# Designing a minibinder against the bacterial RNA polymerase sigma factor

The chemical problem at this site was its mixture. The targeted face of the bacterial RNA polymerase sigma factor, a protein that helps the polymerase recognize promoters, set greasy side chains beside charged ones of both signs. A binder had to cover the hydrophobic patches without burying charges that lacked a partner. Every structure and every outcome described here was computed by a structure prediction model, and none was measured.

## The target surface and the starting design

Target sequence: MMKLTAENLEYKLISQCWSGDGEAFARLIAKYKQQLLTFLWRMCGDKTQADDLFQETLVKAWRNMPNYDHRNKFAAWLFGIARNVAIDALRRKKIQARIQYTNELPEHTDFRDAASEIEAREMENHLLLAINSLPEKQREVFLLRQHSEMTFKEIARETKQPLNTVLGHMHYAVNKLKKAIRENDTL

Starting minibinder, 93 residues: MKKEEIKELYKEYKEDFEDYKEFAEKHGGDDRYIISRLGVLASILMIILDYSDDDDDDEDFLNKILSKILKIMGKHLAKLKKSYEKFKEKEEK

Predicted structure:
Amino acid sequence: MMKLTAENLEYKLISQCWSGDGEAFARLIAKYKQQLLTFLWRMCGDKTQADDLFQETLVKAWRNMPNYDHRNKFAAWLFGIARNVAIDALRRKKIQARIQYTNELPEHTDFRDAASEIEAREMENHLLLAINSLPEKQREVFLLRQHSEMTFKEIARETKQPLNTVLGHMHYAVNKLKKAIRENDTL
Amino acid sequence: MKKEEIKELYKEYKEDFEDYKEFAEKHGGDDRYIISRLGVLASILMIILDYSDDDDDDEDFLNKILSKILKIMGKHLAKLKKSYEKFKEKEEK
Repeated sequence: MMKLTAENLEYKLISQCWSGDGEAFARLIAKYKQQLLTFLWRMCGDKTQADDLFQETLVKAWRNMPNYDHRNKFAAWLFGIARNVAIDALRRKKIQARIQYTNELPEHTDFRDAASEIEAREMENHLLLAINSLPEKQREVFLLRQHSEMTFKEIARETKQPLNTVLGHMHYAVNKLKKAIRENDTL
Repeated sequence: MKKEEIKELYKEYKEDFEDYKEFAEKHGGDDRYIISRLGVLASILMIILDYSDDDDDDEDFLNKILSKILKIMGKHLAKLKKSYEKFKEKEEK
């Protein structure tokens, strides 16, 4: 008797989407919503725009569900669509991706032991700014690794780039982020 | 801490926080917020650490930073666990 796994449950939802079940699609997407929104935000640097791009991603994913090949990981396919949506938006608006600080933080936090926590927050901010300043192709590879857990082979397939090119982008991204870490060495 | 110890501790803290996530969202306050934000930083640094070769000159530097972050996260996770134990005692009564 075959054991039901998380992948089998996901395939069941995908099958229901192929039959036109919009509620199954909503349930399927709910698993990825937070990571998709964060990916889109970090690609484009604007949280409000990320909401619009997320909606566009959902529309395109729904329209393209009949073309999804279940031999490929669904997360990789979905984040491939999100990546294309983000890149198209960047080209249309000539927007340099910037890290946007929002009011997501509590109104204030009184960190009584706060010196090292303030330093860690400053490091996070510097790294997010460094990620935002990466060239687009380096940024997309790093963010896909971070938010979708795609392998480099999956990234190469979904971005239609040679594997060695994807590995090179990751190499340069990591080196730039290491330099940012060293420049903020108060930790 | 060394790379292997950091990976193990990070995994432990991530799993522990996930176990308390529902309680933390309702009752965790500042501890939840600090753990969540430092978790973002840790996730970035862990990707960099995992990509780095064992012979990488930056490994000791990354280990030092991640050790500090994990110590802070551990403090706040311990406070969250204590709050949960008090909540559980009240619920059992």

On the target, Leu127, Leu128, Ile131, Phe142, Leu177 and Ile181 supplied much of the hydrophobic surface. Around them lay the acids Glu117, Glu119, Glu124 and Glu149 and the bases Arg121, Lys178 and Arg182.

The starting binder met this face mainly with its helices 2 and 3. On helix 2, Leu41, Ile44, Leu45, Ile47, Ile48 and Tyr51 formed a largely hydrophobic stripe, while Arg37 made a salt bridge with target Glu124. In the following loop, Ser52 and Asp56 both engaged target Lys178. On helix 3, Asp58 paired with target Lys178 and Arg182, and Phe61, Lys68, Ile72 and His76 continued the contact.

## Helix 2 from Tyr33 to Ile44, with its helix 3 neighbours

The first candidate carried two substitutions, valine 40 to alanine on helix 2 and phenylalanine 61 to tyrosine on helix 3. It was predicted to bind about as well as the starting design, which remained the running best. Position 40 touched the target only lightly before and after. Phe61 had lain against target Ile181, Arg182 and Asp185; Tyr61 kept Ile181 and Asp185, added a hydrogen bond to Asp185 and lost Arg182. The gain and the loss may simply have offset each other.

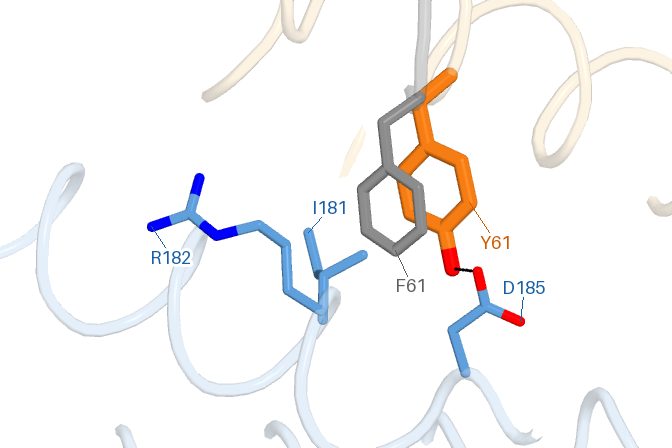
Phenylalanine 61 to tyrosine beside target Ile181, Arg182 and Asp185, with the old side chain in gray, the new one in orange and the target's residues in blue. Here and below, any dashes link polar atoms that lie close in one sampled model; the text follows the consensus of the predictions, so the two can differ.

The next candidate combined leucine 38 to tyrosine and leucine 41 to threonine on helix 2 with lysine 68 to leucine on helix 3. It was predicted to bind worse, and the running best was unchanged. Leu41 had rested on target Ala120, Met123 and Glu124, whereas Thr41 kept only Glu124, now with a hydrogen bond. Leu68 gave up Lys68's contacts with target Leu187 and met Met123 instead. Tyr38 found no lasting partner. The binder also shifted, and the unchanged Leu45 came away from target Leu127 and Ile181. Lost hydrophobic contact was a plausible cause, though the three substitutions could not be separated.

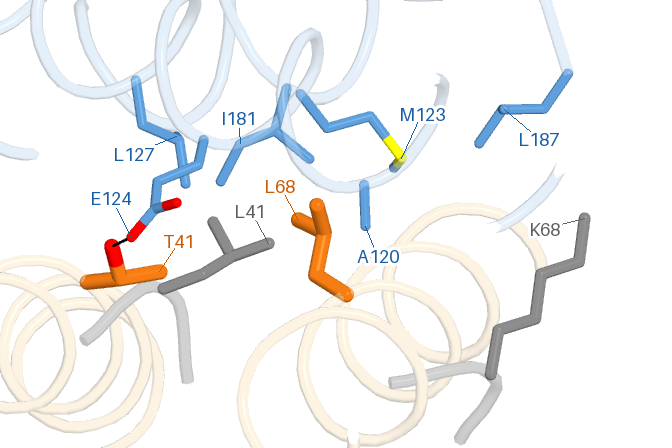
Leucine 41 to threonine and lysine 68 to leucine, shown with target Ala120, Met123, Glu124, Leu127, Ile181 and Leu187.

Three helix 2 substitutions came next: isoleucine 34 to tyrosine, arginine 37 to glutamine and isoleucine 44 to methionine. Predicted binding was about the same, so the starting design was kept. Tyr34 gained a hydrogen bond to target Asp113 and contact with Glu117, where Ile34 had made only slight contact. Gln37 lost the salt bridge with target Glu124. Met44 held on to Ile131 and Phe142 and also reached Leu127 and Leu128, perhaps because its side chain is long and flexible. The new contacts may have paid for the missing salt bridge.

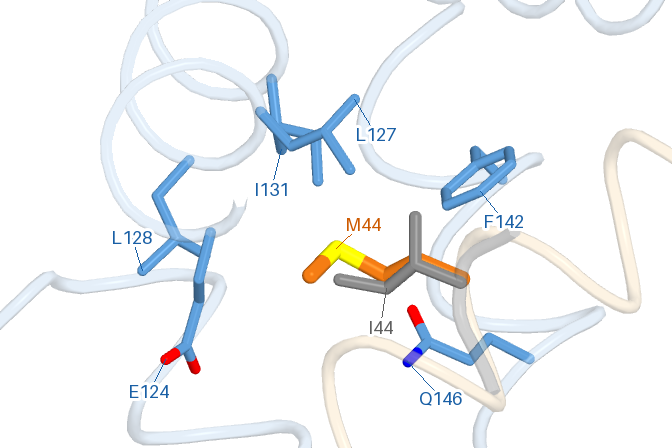
Isoleucine 44 to methionine among target Glu124, Leu127, Leu128, Ile131, Phe142 and Gln146.

Arginine 37 to glutamine then appeared again, this time with leucine 62 to methionine on helix 3. This candidate was expected to have reduced affinity and was not carried forward. The binder settled in a different pose, in which Gln37 lay against target Trp41, Glu124 and Leu128 and formed a hydrogen bond to Glu124. Residue 62 made only marginal contact in both versions, with target Ile181 before and Arg182 after. Since the same glutamine had come through the preceding candidate without a predicted penalty, it could not be blamed alone, and the contacts did not explain the drop.

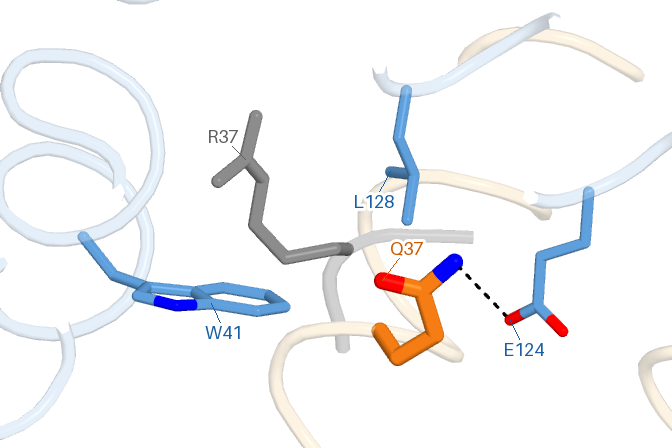
Arginine 37 to glutamine near target Trp41, Glu124 and Leu128, with the old binder laid onto the new pose.

Another pair on helix 2 replaced tyrosine 33 with leucine and arginine 37 with leucine. The model predicted worse binding, leaving the starting design in place. Tyr33 had sat against target Leu105 and Pro106, but Leu33 made only faint contact with Thr109 and Phe111. Leu37 touched target Phe111, Arg121 and Glu124, yet the salt bridge with Glu124 was gone. Unlike glutamine, leucine offered that acid nothing polar, which may have contributed alongside the weaker contact at position 33.

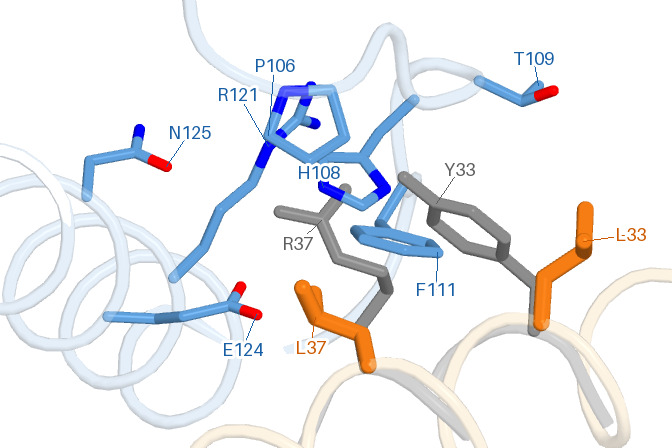
Tyrosine 33 to leucine and arginine 37 to leucine, with target Pro106, His108, Thr109, Phe111, Arg121, Glu124 and Asn125.

## Leu45, Ile48 and the turn into helix 3

Attention moved to the middle of helix 2 and the start of helix 3 with leucine 45 to alanine and aspartate 58 to glutamate. Predicted binding was far worse, and the running best stood. Leu45 had filled space against target Leu127 and Ile181; Ala45 held neither. Glu58 kept the negative charge of Asp58 but lost its salt bridges with target Lys178 and Arg182 as the binder shifted. Alanine's much smaller hydrophobic surface was a likely part of the problem, although the pair left the shares unresolved.

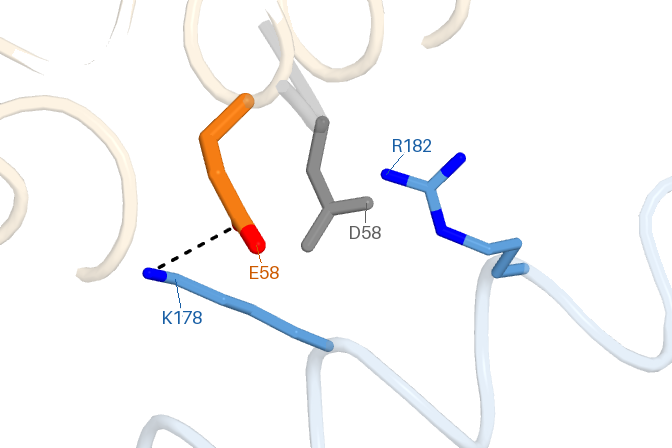
Aspartate 58 to glutamate beside target Lys178 and Arg182.

The following candidate joined isoleucine 48 to leucine on helix 2, serine 52 to valine in the loop and lysine 68 to phenylalanine on helix 3. It was predicted to bind worse and was set aside. Leu48 remained on target Leu177 and gained Val174 and Ile181, but left Phe142 and Lys178. Val52 lost the hydrogen bond that Ser52 had made to target Lys178, and Phe68 exchanged Leu187 for Ser116. Valine's side chain cannot hydrogen-bond, so a lost polar contact was one possible contributor among the three changes.

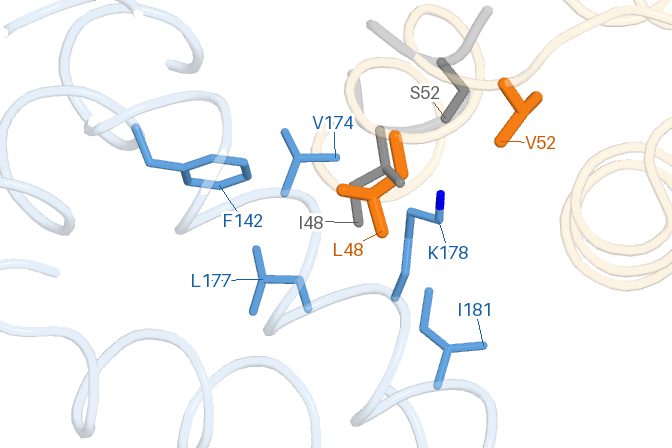
Isoleucine 48 to leucine and serine 52 to valine, near target Phe142, Val174, Leu177, Lys178 and Ile181.

Two helix 2 substitutions followed, tyrosine 33 to valine and leucine 45 to phenylalanine. Affinity was expected to be greatly reduced, and the starting design was retained. The model could not place this variant reliably, so there were no new contacts to read. What stood to be lost was Tyr33's contact with target Leu105 and Pro106 and Leu45's with Leu127 and Ile181. The bulkier phenylalanine may have fitted poorly where leucine had sat, but this remained a guess.

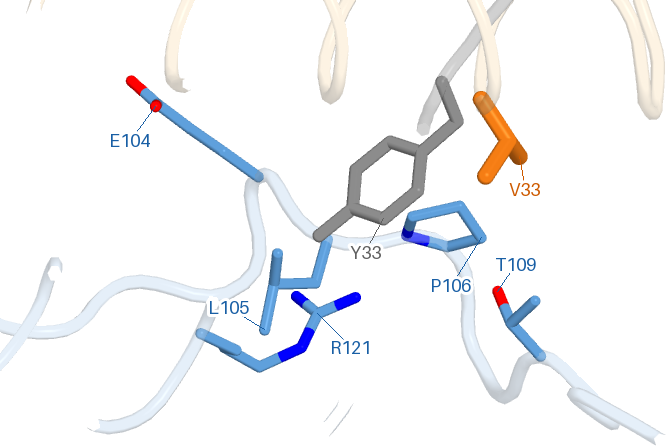
Tyrosine 33 to valine, laid onto the earlier design's pose beside target Glu104, Leu105, Pro106, Thr109 and Arg121.

Leucine 45 to phenylalanine returned in a candidate that also carried tyrosine 33 to leucine and, on helix 3, isoleucine 65 to aspartate. Binding was again predicted to be far worse, with no change to the running best. No trustworthy arrangement emerged here either. Ile65 had made light contact with target Met123, Ile181 and Leu187, a mostly hydrophobic setting in which aspartate's charge was probably unwelcome. The result could not be divided among the three positions.

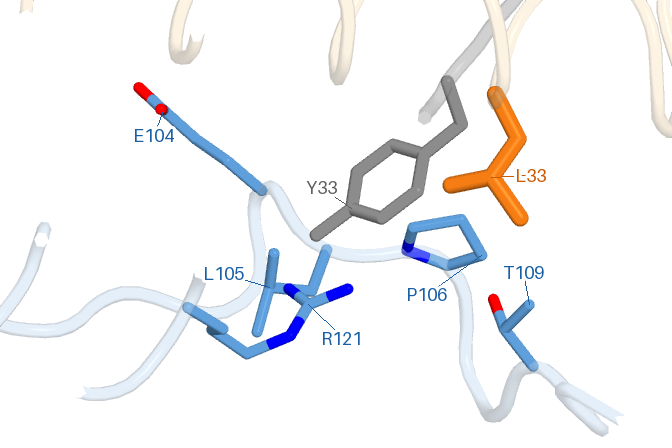
Tyrosine 33 to leucine, laid onto the earlier design's pose near target Glu104, Leu105, Pro106, Thr109 and Arg121.

## Positions 40 and 65, the loop and the far end of helix 3

A further candidate paired valine 40 to arginine on helix 2 with isoleucine 65 to phenylalanine on helix 3. It was predicted to bind better and became the new running best. Arg40 formed a salt bridge with target Glu124, which Val40 had only grazed. Phe65 lay firmly against target Glu119 and Met123. Nearby, Lys68 gained a salt bridge with Glu119, while Leu45 lost Ile181 and Asp58 lost its salt bridge with Lys178. An added charge pair and a larger hydrophobic contact plausibly outweighed those losses, but the two substitutions were never tested apart.

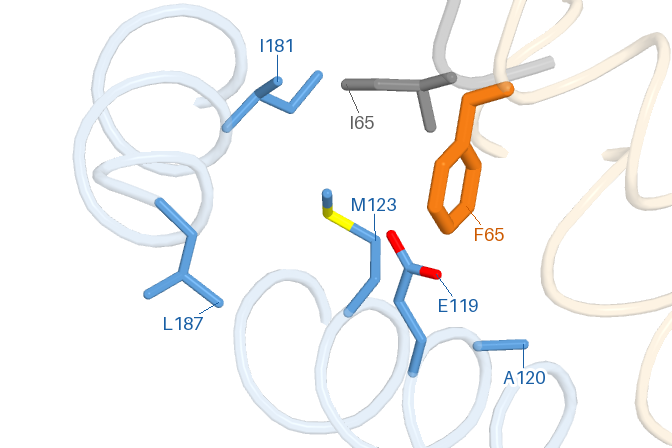
Isoleucine 65 to phenylalanine with target Glu119, Ala120, Met123, Ile181 and Leu187.

Onto that design went aspartate 30 to lysine on helix 2, aspartate 56 to threonine in the loop and histidine 76 to methionine on helix 3. The prediction was worse binding, and the running best held. Lys30 made fuller contact with target Phe111 than Asp30 had, but Thr56 lost the salt bridge with Lys178. Met76 made only slight contact, as His76 had. The binder moved, costing Lys14 on helix 1 its salt bridge with target Glu149 and Leu41 its contacts with Ala120 and Met123. Threonine has no charge to offer Lys178, a probable contributor to the decline.

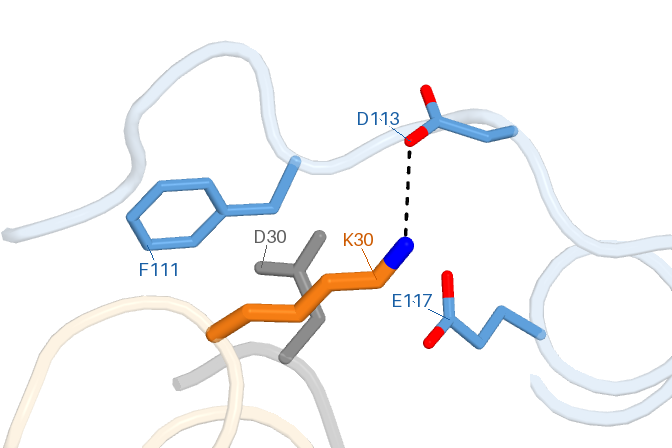
Aspartate 30 to lysine near target Phe111, Asp113 and Glu117, with the old binder laid onto the new pose.

The loop and helix 3 were changed together in the next candidate, by aspartate 55 to tyrosine and isoleucine 72 to arginine. Predicted binding fell far below the running best, which was kept. Asp55 had made no lasting contact, and Ile72 had only brushed target Ser116 and Glu117. With no dependable pose for the variant, the contacts did not explain so large a drop; a positive charge near Glu117 would not by itself be expected to hurt.

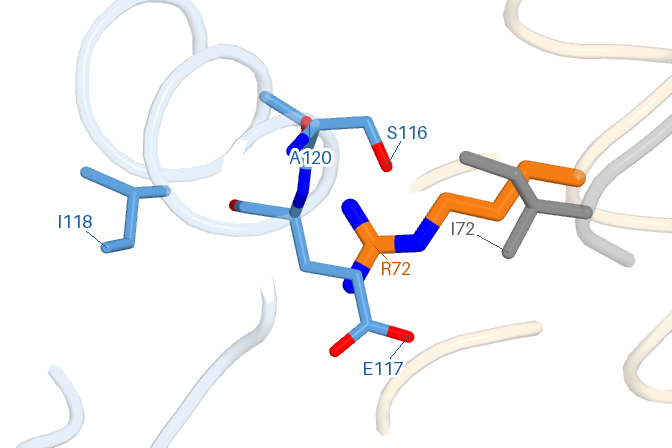
Isoleucine 72 to arginine, laid onto the earlier design's pose near target Ser116, Glu117, Ile118 and Ala120.

Leucine 38 to alanine, isoleucine 48 to leucine and phenylalanine 65 to glutamine made up another candidate. It was expected to reduce affinity strongly and was not adopted. Before the change, Leu38 had lightly touched target Ala120, Ile48 had covered Leu177 and Lys178, and Phe65 had lain on Glu119 and Met123. The model gave no reliable view of the replacements. Glutamine's polarity made it a doubtful substitute for phenylalanine against Met123, though any of the three may have mattered.

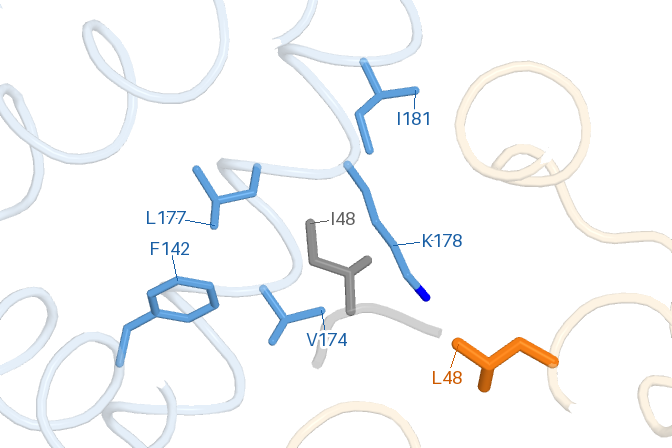
Isoleucine 48 to leucine, laid onto the earlier design's pose among target Phe142, Val174, Leu177, Lys178 and Ile181.

Then came tyrosine 33 to arginine and arginine 40 to tyrosine on helix 2, with lysine 75 to arginine on helix 3. This candidate was predicted to bind better and replaced the running best. Tyr40 surrendered the salt bridge with target Glu124 but lay across Thr38, Leu128, Gln146 and His147. Arg75 made a salt bridge with target Asp113, where Lys75 had held no lasting contact. Arg33 had no steady partner, so its contribution was unclear. Tyrosine's broad aromatic surface may have suited the mixed patch around position 40, but the gain belonged to the set.

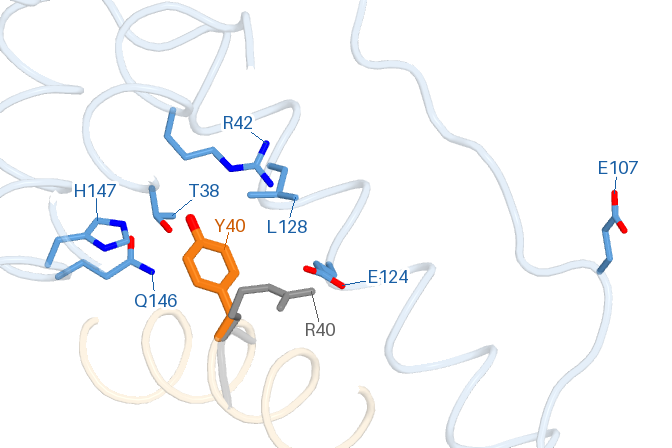
Arginine 40 to tyrosine, with target Thr38, Arg42, Glu107, Glu124, Leu128, Gln146 and His147.

## The three helices together

Isoleucine 34 to glutamate and leucine 45 to valine on helix 2 were next combined with lysine 68 to leucine on helix 3. Binding was predicted to be far worse, so the running best continued. Val45 lost Leu45's contact with target Leu127. Leu68 met Met123 but gave up the salt bridge with Glu119, and Glu34 made no lasting contact. The pose shifted, and Lys14 parted from target Glu149. Leucine cannot replace lysine's charge beside Glu119, which probably accounted for some of the loss.

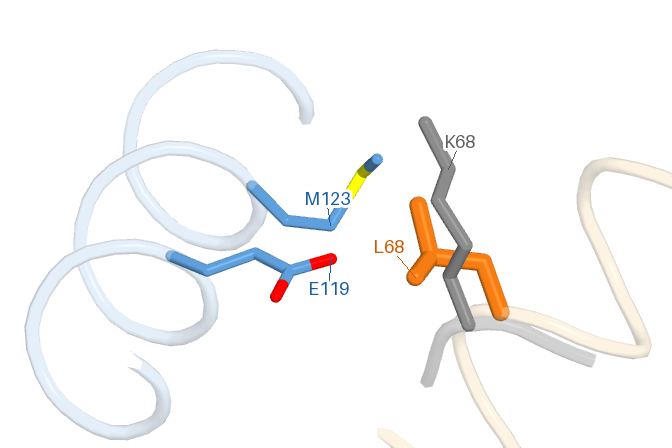
Lysine 68 to leucine beside target Glu119 and Met123, with the old binder laid onto the new pose.

Position 40 was revisited with tyrosine 40 to arginine, alongside leucine 62 to aspartate on helix 3. The candidate was predicted to bind far worse and went no further. Arg40 recovered a salt bridge with target Glu124, but it also came close to the like-charged Arg42 and lost Tyr40's contacts with Thr38, Leu128, Gln146 and His147. Asp62 gained a salt bridge with target Lys178. The binder shifted and Lys14 lost Glu149. New charge pairs evidently did not compensate, perhaps partly because of the repulsion near Arg42.

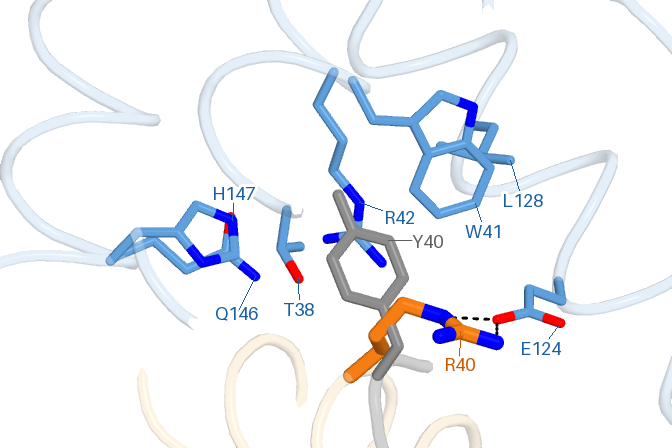
Tyrosine 40 to arginine near target Thr38, Trp41, Arg42, Glu124, Leu128, Gln146 and His147.

All three helices were altered by lysine 14 to glutamate, isoleucine 48 to aspartate and isoleucine 72 to leucine. A large loss of affinity was expected, and the running best remained. Lys14 had paired with target Glu149, Ile48 had covered Leu177, Lys178 and Ile181, and Ile72 had rested on Ser116. No credible pose was available for the variant. A charged aspartate was probably a poor match for the greasy surface under position 48, although its share could not be isolated.

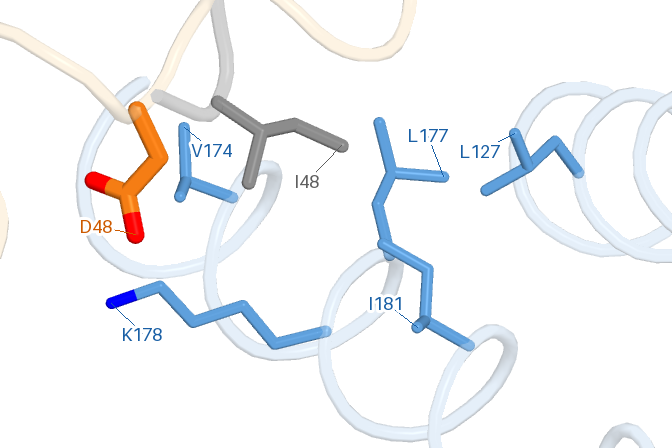
Isoleucine 48 to aspartate, laid onto the earlier design's pose beside target Leu127, Val174, Leu177, Lys178 and Ile181.

The next candidate carried lysine 3 to isoleucine on helix 1 and histidine 76 to methionine on helix 3. It too was predicted to bind far worse and was not carried forward. Residue 3 had no lasting contact in either form. Met76 lay against target Ala120, a fuller contact than His76 had made with Glu117. Yet the binder shifted, Lys14 lost its salt bridge with Glu149, and Tyr40 left Thr38 and His147 for Glu124 and Leu127. These changes accompanied the drop but did not explain its size.

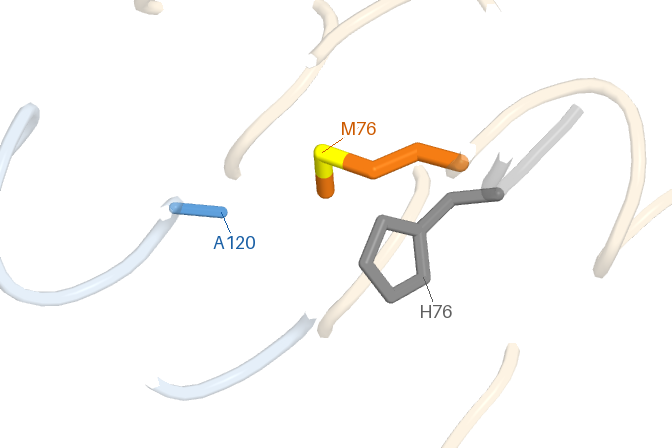
Histidine 76 to methionine beside target Ala120, with the old binder laid onto the new pose.

## The overall best design

The best design overall was the one with Arg33, Tyr40, Phe65 and Arg75, predicted to bind better than the starting design. Those were its only differences from the start.

Final sequence: MKKEEIKELYKEYKEDFEDYKEFAEKHGGDDRRIISRLGYLASILMIILDYSDDDDDDEDFLNKFLSKILKIMGRHLAKLKKSYEKFKEKEEK

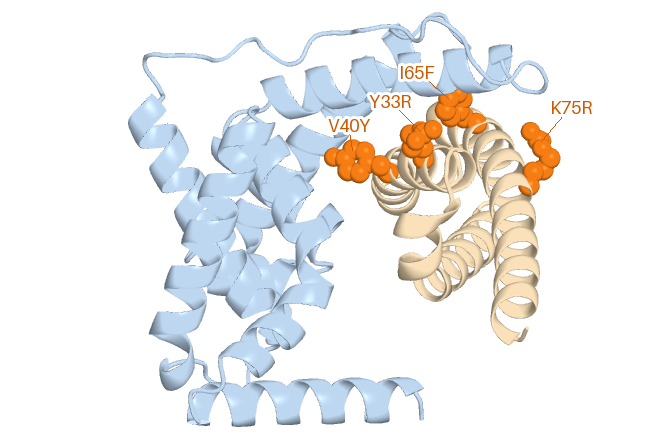
The whole final complex, with the target in pale blue, the binder in pale orange and the side chains that differ from the start as orange spheres.

## What this target wants from a binder

The predictions favored a hydrophobic stripe on helix 2 with charged and polar contacts around it. Leucine at 45 had the most consistent support: alanine, phenylalanine and valine all came with far worse predictions, though never alone. Isoleucine at 48 was also favored over leucine and aspartate, with the same reservation. Leu41 covered target Ala120 and Met123, and threonine there came with a worse result. Position 44 appeared more forgiving, since methionine was tolerated in company.

At position 40, an aromatic residue spanning target Leu128, Gln146 and His147 looked best. Arginine helped when it replaced valine but not when it replaced tyrosine, each time with another change present. At 65, phenylalanine against Met123 was favored over aspartate or glutamine.

Charge was best matched to its partner: lysine at 14 for Glu149, lysine at 68 for Glu119, arginine at 75 for Asp113, and aspartates at 56 and 58 for Lys178 and Arg182. The Arg37 salt bridge seemed less essential, because glutamine was once tolerated. The predictions advised against shrinking or enlarging Leu45, placing charge at 48 or 65, and trading Lys68 for a greasy residue. They also showed that a new salt bridge was no guarantee of better predicted binding when the rest of the interface moved.